Minibinder mutants against ribosomal-protein-S18p-alanine acetyltransferase

The target was ribosomal-protein-S18p-alanine acetyltransferase.

Target sequence: MSAAPAPAARRIGDPDHPALLRGAERGDLDGIMRIERDSFPRDAWSERAMAADLDSEYTGYLVIAGEDGTVLGYGGVLAPERSGDADIQTIAVADAARGRGWGRLLVSELMALAAGRGARELFLEVREDNPVAQGLYRSLGFEQIAVRPGYYQPEGVDALVMRARLAAPARSGTPVAPLGPPRNEGIGDPDDRDDTSDTDDSTGAA

Starting minibinder: SVEELIKKTKELIEEMREIKKSEEFKEDDEEFAISFEKSKVLKRFANRLVASGEEEAKKVADEAFKILKKFGKLVNE

This is the structural model for those sequences.
């Protein structure tokens, strides 16, 4: 989707958990920050940093919102037009909303957004001790290209740098991965390059 | 080219060092946003340098990651 504005809103979920996948709006900031702080209790971005990233013309943010507008998940990608590449910024799914394939959905939609802006490669960082997120990324075409030793502190957990090659911009705008993915969800830390702590956190960063 | 990316990355590393010395980004929201954008660009450059597999590129990327680690503490709560 080259040069397209915000992605069209799309209904997702099942009858018991209906939701809307849409472009993030500034009004989503409080909901995003709630999930960010819960997901990254020691290394959450500040509201100032998140607002700056939401406002950036070089990024694209998506949210999953419930019927009442509650933010249930979010993710952002840095994808400057004509740069040829992109980076996952931050991505998380609210604890109560996990287990529904929404983490996979957010990643695949961010991949499509980046490709629509002309990106041919997408990069992220993920904890070495998070094999679930790593498996999700590999299933979406990411491959490990490097290791950042001791990046996540205080445990000294390595970060894996992963890269996916993106298909040429789709003429019809198609997600990279099919809907209805495996139960792989809760990718809370996959793109958090600055989460230097907390692998022994109660959030299951084990 | 990898050589051009190395040059751009070294230039950005020096810019980031000067920003840290000035510390104006701590008090000015516009300077914060500019500094944050530059840190994101530096991360992109460093990842591409690592992907190249070249030894000089890896050394420059390591330097960039050191700067990024320090900057990351500034964007957290």
């Amino acid at each position: 989707m080259s040069a397209a504005p915000a992605p069209a809103a799309r209904r997702i979920g099942d009858p018991d958990h209906p939701a809307l996948l849409r472009g993030a709006e500034r009004g989503d900031l409080d909901g995003i920050m709630r999930i960010e702080r819960d997901s990254f209790p020691r290394d959450a971005w500040s509201e100032r940093a998140m607002a700056a990233d939401l406002d950036s013309e070089y990024t694209g943010y998506l949210v999953i919102a419930g019927e009442d507008g509650t933010v249930l998940g979010y993710g952002g990608v840095l994808a400057p037009e004509r740069s040829g590449d992109a980076d996952i910024q931050t991505i998380a799914v609210a604890d109560a909303a996990r287990g529904r394939g929404w983490g996979r959905l957010l990643v695949s939609e961010l991949m499509a957004l980046a490709a629509g802006r002309g990106a041919r490669e997408l990069f992220l960082e993920v904890r070495e001790d998070n094999p679930v997120a790593q498996g999700l990324y590999r299933s979406l075409g990411f491959e490990q290209i490097a290791v950042r030793p001791g990046y996540y502190q205080p445990e000294g957990v390595d970060a894996l740098v992963m890269r996916a090659r993106l298909a040429a911009p789709a003429r019809s705008g198609t997600p990279v991965a099919p809907l209805g993915p495996p139960r792989n969800e809760g990718i809370g830390d996959p793109d958090d390059r600055d989460d230097t702590s907390d692998t022994d956190d109660s959030t299951g960063a084990a | 080219s990898v050589e051009e990316l190395i040059k751009k990355t070294k230039e950005l590393i020096e810019e980031m060092r000067e920003i840290k010395k000035s510390e104006e980004f701590k008090e000015d929201d516009e300077e914060f946003a500019i500094s944050f954008e530059k840190s994101k660009v530096l991360k992109r450059f460093a990842n591409r340098l690592v992907a190249s597999g070249e030894e000089e590129a890896k050394k420059v990327a390591d330097e960039a990651f050191k700067i990024l680690k320090k900057f990351g503490k500034l964007v957290n709560e």

All structures and binding outcomes here were predicted computationally, and none was measured.

The first mutant, carrying D29W, R44Y and V75Y, ranked far lower than the start. Originally, binder D29 formed a salt bridge with target R48, binder R44 paired with target D85 and D87, and the backbone of binder V75 hydrogen-bonded to target S46. The mutant could not be placed reliably on the target, so its contacts were unknown. The start remained the current lead.

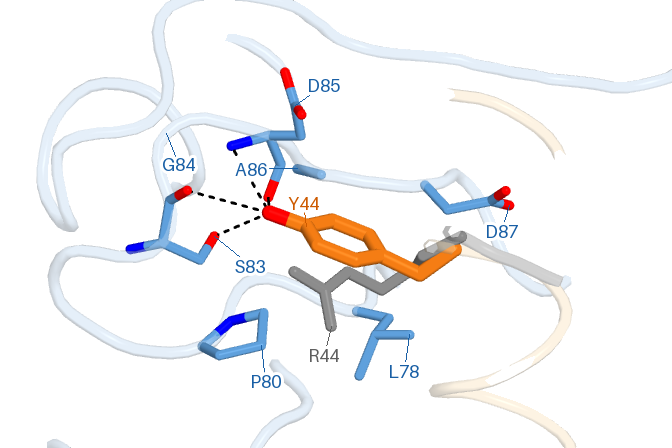
R44Y, with the old side chain in gray, the new in orange, and target residues including L78, P80, D85 and D87 in blue. Only one of the repeated predictions is pictured each time, with dashes for its possible hydrogen bonds; a bond that most other predictions lack is treated as absent in the text.

A33L had a large positive predicted effect and became the current lead. The alanine, in binder helix 2, had no stable contact, and the leucine only grazed target A52. Elsewhere, binder E37 no longer sat near the like-charged target D53, and binder K73 settled against target Q153. These indirect changes may have mattered more than the leucine's own contact.

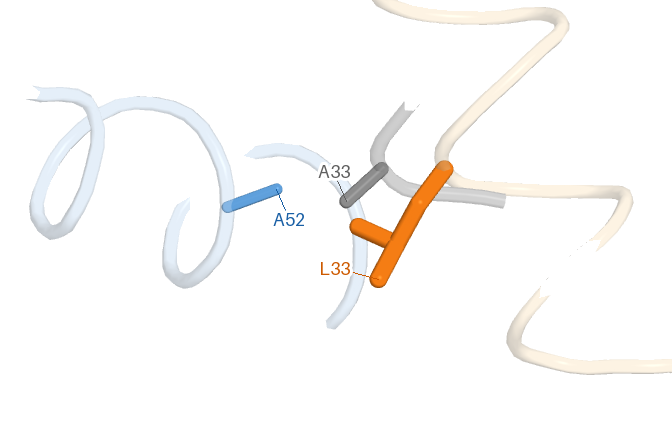
A33L beside target A52.

Adding F36L and G72E left the ranking about the same, so the current lead stood. Binder F36 had rested against target W45, A49, A52 and D53, whereas leucine just brushed A52. In helix 3, binder E72 hydrogen-bonded to target Y151, where glycine had made no lasting contact. The binder shifted, and gains and losses may have cancelled.

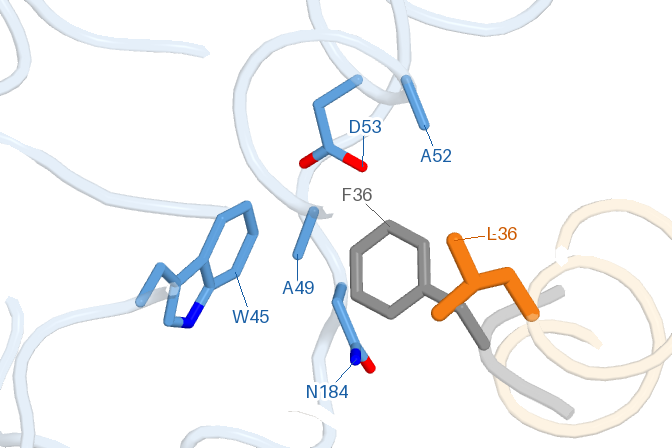
F36L with target W45, A49, A52 and D53.

With F36L, F65W and G72E, the modelled interaction got stronger, and all three were carried forward. Only F65W, in helix 3, distinguished this mutant from the previous one, which pointed to the tryptophan in this background. The contacts did not clearly explain why: binder F65 had lain against target R148 and Y151, and W65 kept only R148. The larger ring may offer arginine a better surface.

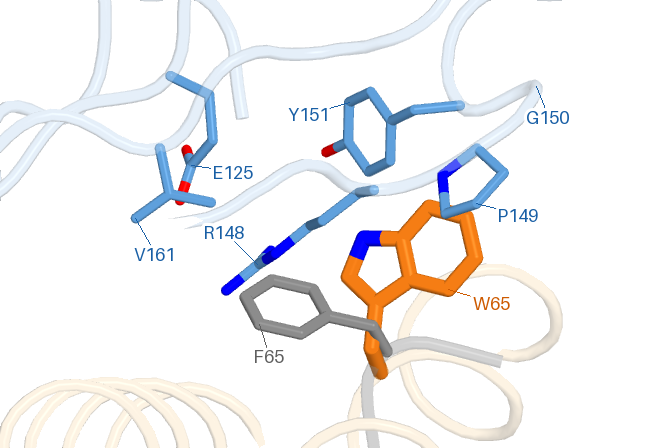
F65W among target E125, R148, Y151 and V161.

F32E with R48H, both in helix 2, was predicted to impair binding severely. Binder position 32 traded packing against target R48 and A49 for a salt bridge to that arginine, while binder position 48 went from packing against target D85 to hydrogen-bonding with it. The binder moved, and its F25 and K26 lost their backbone hydrogen bonds to target R48. The new polar contacts apparently did not compensate.

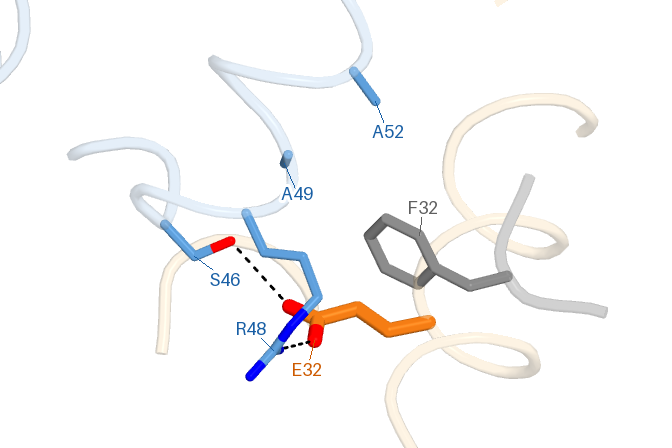
F32E near target S46, R48, A49 and A52.

The V50Y and W65Q mutant ranked lower than the current lead. In helix 2, binder Y50 kept valine's contacts with target I145 and A146 and added R148 and V161. Binder Q65 still met target R148 and hydrogen-bonded to target E125, but helix 3 lost hydrogen bonds to target G150 and Y151. A cost from removing the tryptophan was plausible, though not isolated.

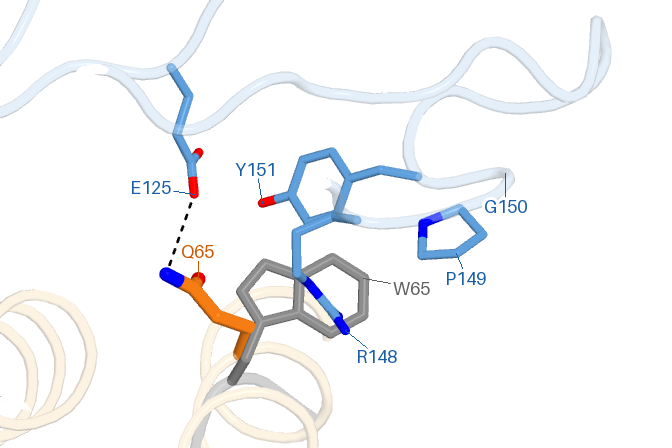
W65Q with target E125, R148, G150 and Y151.

The predicted effect of F25A was negative. This binder loop residue had hydrogen-bonded to target R48 through its backbone, and alanine held no consistent contact. Since alanine has the same backbone groups, the ring may have helped position the loop.

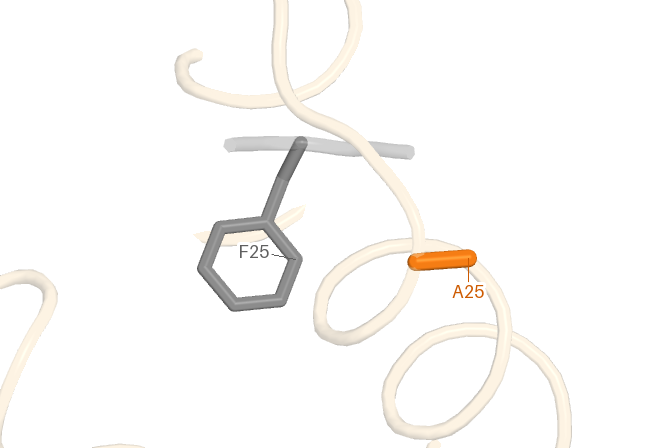
F25A, with the old binder overlaid on the new pose and no target residue near enough to draw.

Combining F25W and K43L made the modelled interaction weaker. Binder W25 preserved the backbone bond to target R48, although its neighbour K26 lost its own. In helix 2, binder K43 had formed salt bridges with target D87 and E125, whereas leucine merely leaned on E125. Removing a positive charge beside two acids was a likely contributor.

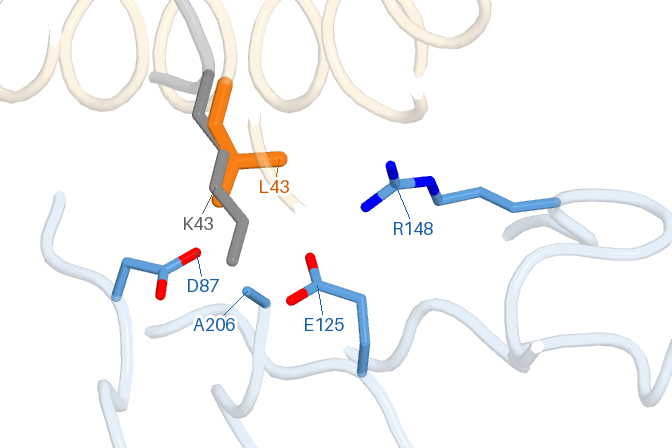
K43L near target D87, E125 and R148.

D29E with R44M, both in helix 2, was predicted to improve binding, and this mutant became the current lead. Binder E29 retained the salt bridge to target R48. Binder M44 gave up arginine's polar bonds to target S83 and D85 but lay against L78, P80 and D85, while binder R48 gained salt bridges to target D85 and E121. Methionine may suit this partly nonpolar patch while leaving D85 free for another partner, but neither mutation was tested alone.

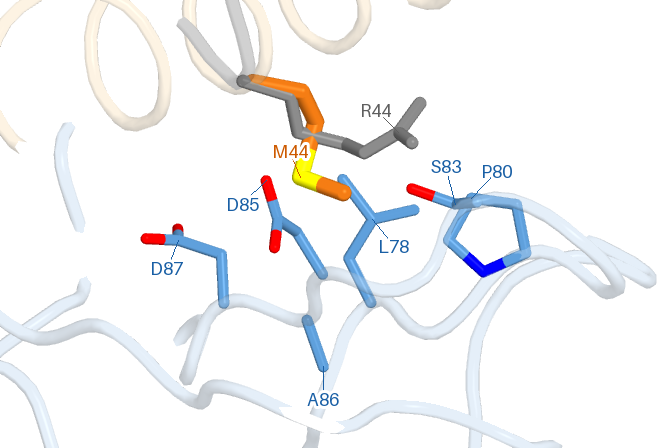
R44M among target L78, P80, S83, D85 and D87.

Together, K40G and N47M ranked far lower. Binder K40 had paired with target D53, hydrogen-bonded to Q89 and rested on L78; glycine only skimmed target L78 and G180. Binder M47 replaced asparagine's hydrogen bond to target D87 with broader packing on F123, E125 and V161, and the pose changed. Lost polar bonds, or glycine loosening helix 2, could have been responsible.

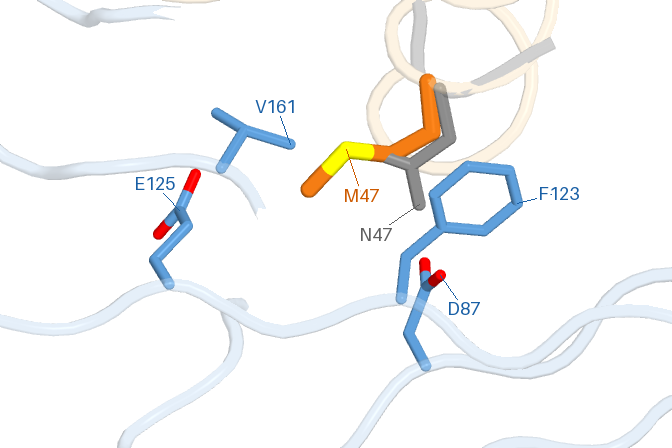
N47M with target D87, F123, E125 and V161.

With D28T, L33P and E72I, the modelled interaction got much weaker. Binder T28, in the loop, gained a backbone hydrogen bond to target R48, but the binder shifted and its F25 and E29 lost their bonds to that arginine. Binder P33 lost leucine's light contact with target A52, and binder I72 brushed only target A205. Proline may have distorted helix 2, although its share was not isolated.

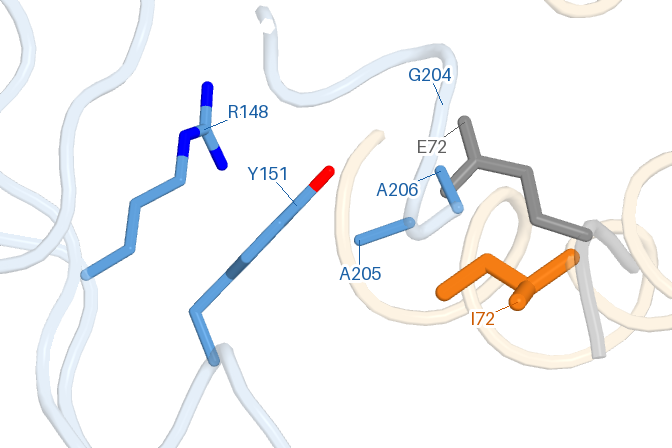
E72I near target R148, Y151 and A205.

K43Y alone was predicted to impair binding. The binder tyrosine lay against target D87 and E125 and hydrogen-bonded to E125, but both of lysine's salt bridges were gone. Pairing with these acids seemed to be worth more than relieving the repulsion from nearby target R148.

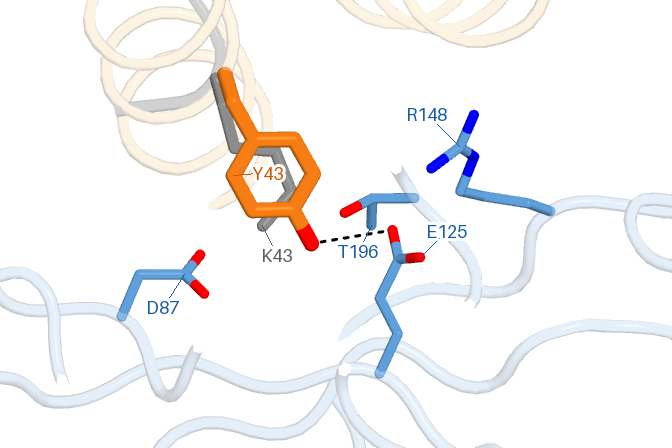
K43Y beside target D87, E125 and R148.

E29Y had an essentially neutral predicted effect and was not kept. Binder E29's salt bridge to target R48 gave way to glancing contacts with target R48 and A52, suggesting that this charge pair was dispensable.

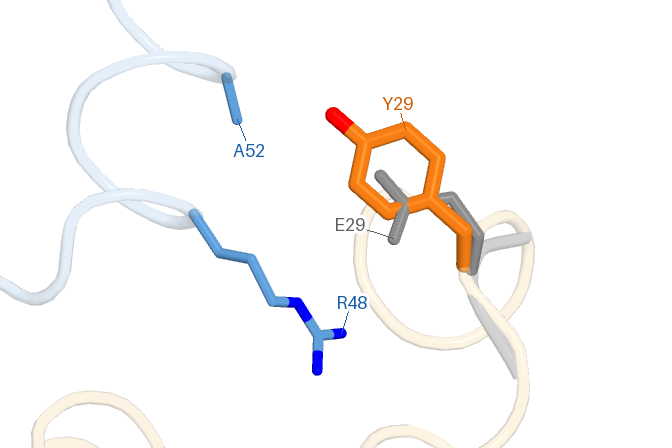
E29Y with target R48 and A52.

For F32P, the predicted effect was strongly negative. Proline still sat against target R48, as phenylalanine had, but hydrogen bonds from binder F25 to target R48 and from binder N47 to target D87 disappeared. Proline lacks a backbone NH and may have disturbed helix 2 and the preceding loop.

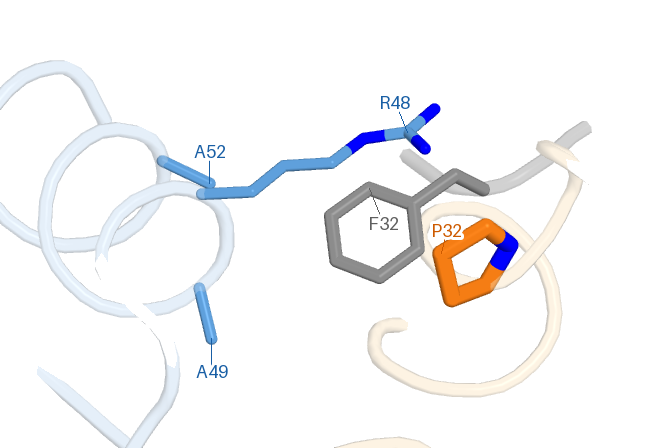
F32P near target R48, A49 and A52.

The mutant with K40Y, M44R and V50I ranked lower. Binder Y40 made a hydrogen bond to target D53 in place of a salt bridge, and binder I50 met target A146 instead of I145. In a shifted pose, binder R44 paired with target D85 again, while binder R48 lost its bridges to target D85 and E121. The two arginines may have competed, though any of the three mutations could have contributed.

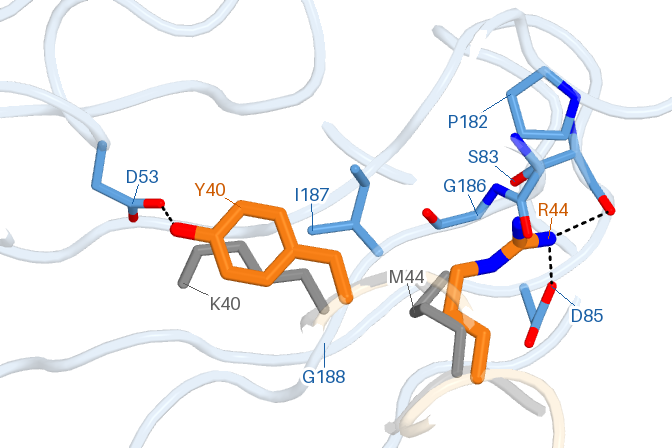
M44R and K40Y with target residues including D53, S83 and D85.

K69Q ranked about level with the current lead and was not kept. In helix 3, binder Q69 hydrogen-bonded to the backbone of target Y151 and lay against that residue, just as lysine had, so the charge seemed unnecessary.

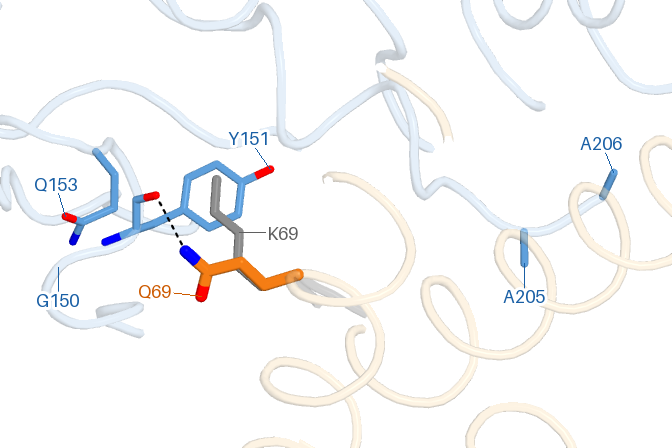
K69Q beside target G150, Y151 and Q153.

F32S made the modelled interaction weaker. Serine scarcely reached target R48, against which the phenylalanine ring had packed, and binder F25 and N47 lost the same hydrogen bonds as with F32P. The ring itself therefore appeared to matter, with proline probably adding a backbone penalty.

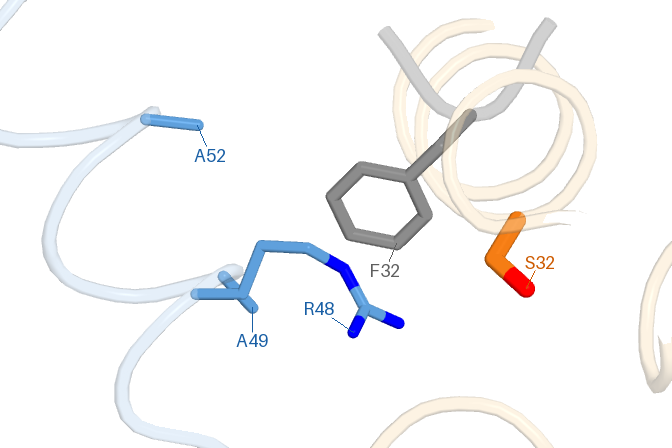
F32S with target R48, A49 and A52.

E77Q made no appreciable difference to predicted binding and was not carried forward. Neither side chain at the binder's C-terminus made lasting contact with the target.

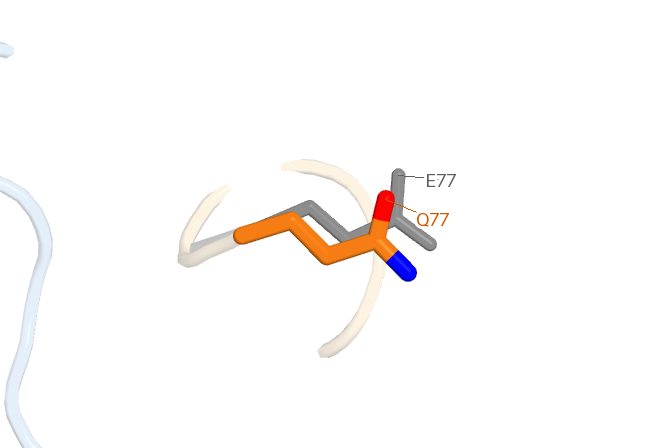
E77Q, with no target residue close enough to draw.

The best design carried D29E, A33L, F36L, R44M, F65W and G72E. It ranked far higher than the start, and its interface was predicted with confidence.

Final sequence: SVEELIKKTKELIEEMREIKKSEEFKEDEEEFLISLEKSKVLKMFANRLVASGEEEAKKVADEAWKILKKFEKLVNE

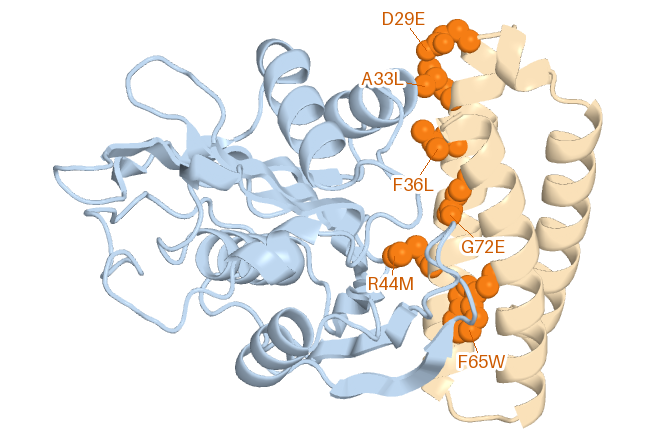
The final complex, with the target pale blue, the binder pale orange and the side chains that differ from the start as orange spheres.

Overall, the predictions favored a binder whose helix 2 met the target's acids with positive or polar side chains: K40 at target D53, K43 at target D87 and E125, N47 at target D87, and R48 at target D85 and E121. Of these, only K43 was tested alone. The predictions also favored phenylalanine at binder positions 25 and 32 near target R48, leucine at 33, and tryptophan at 65 against target R148. Binder M44, on target L78 and P80, was favored in combination with binder E29. Binder positions 29, 69 and 77 tolerated the single mutations tried. The predictions argued against proline in helix 2, small residues at 25 or 32, and trading the charge at 43 for extra packing.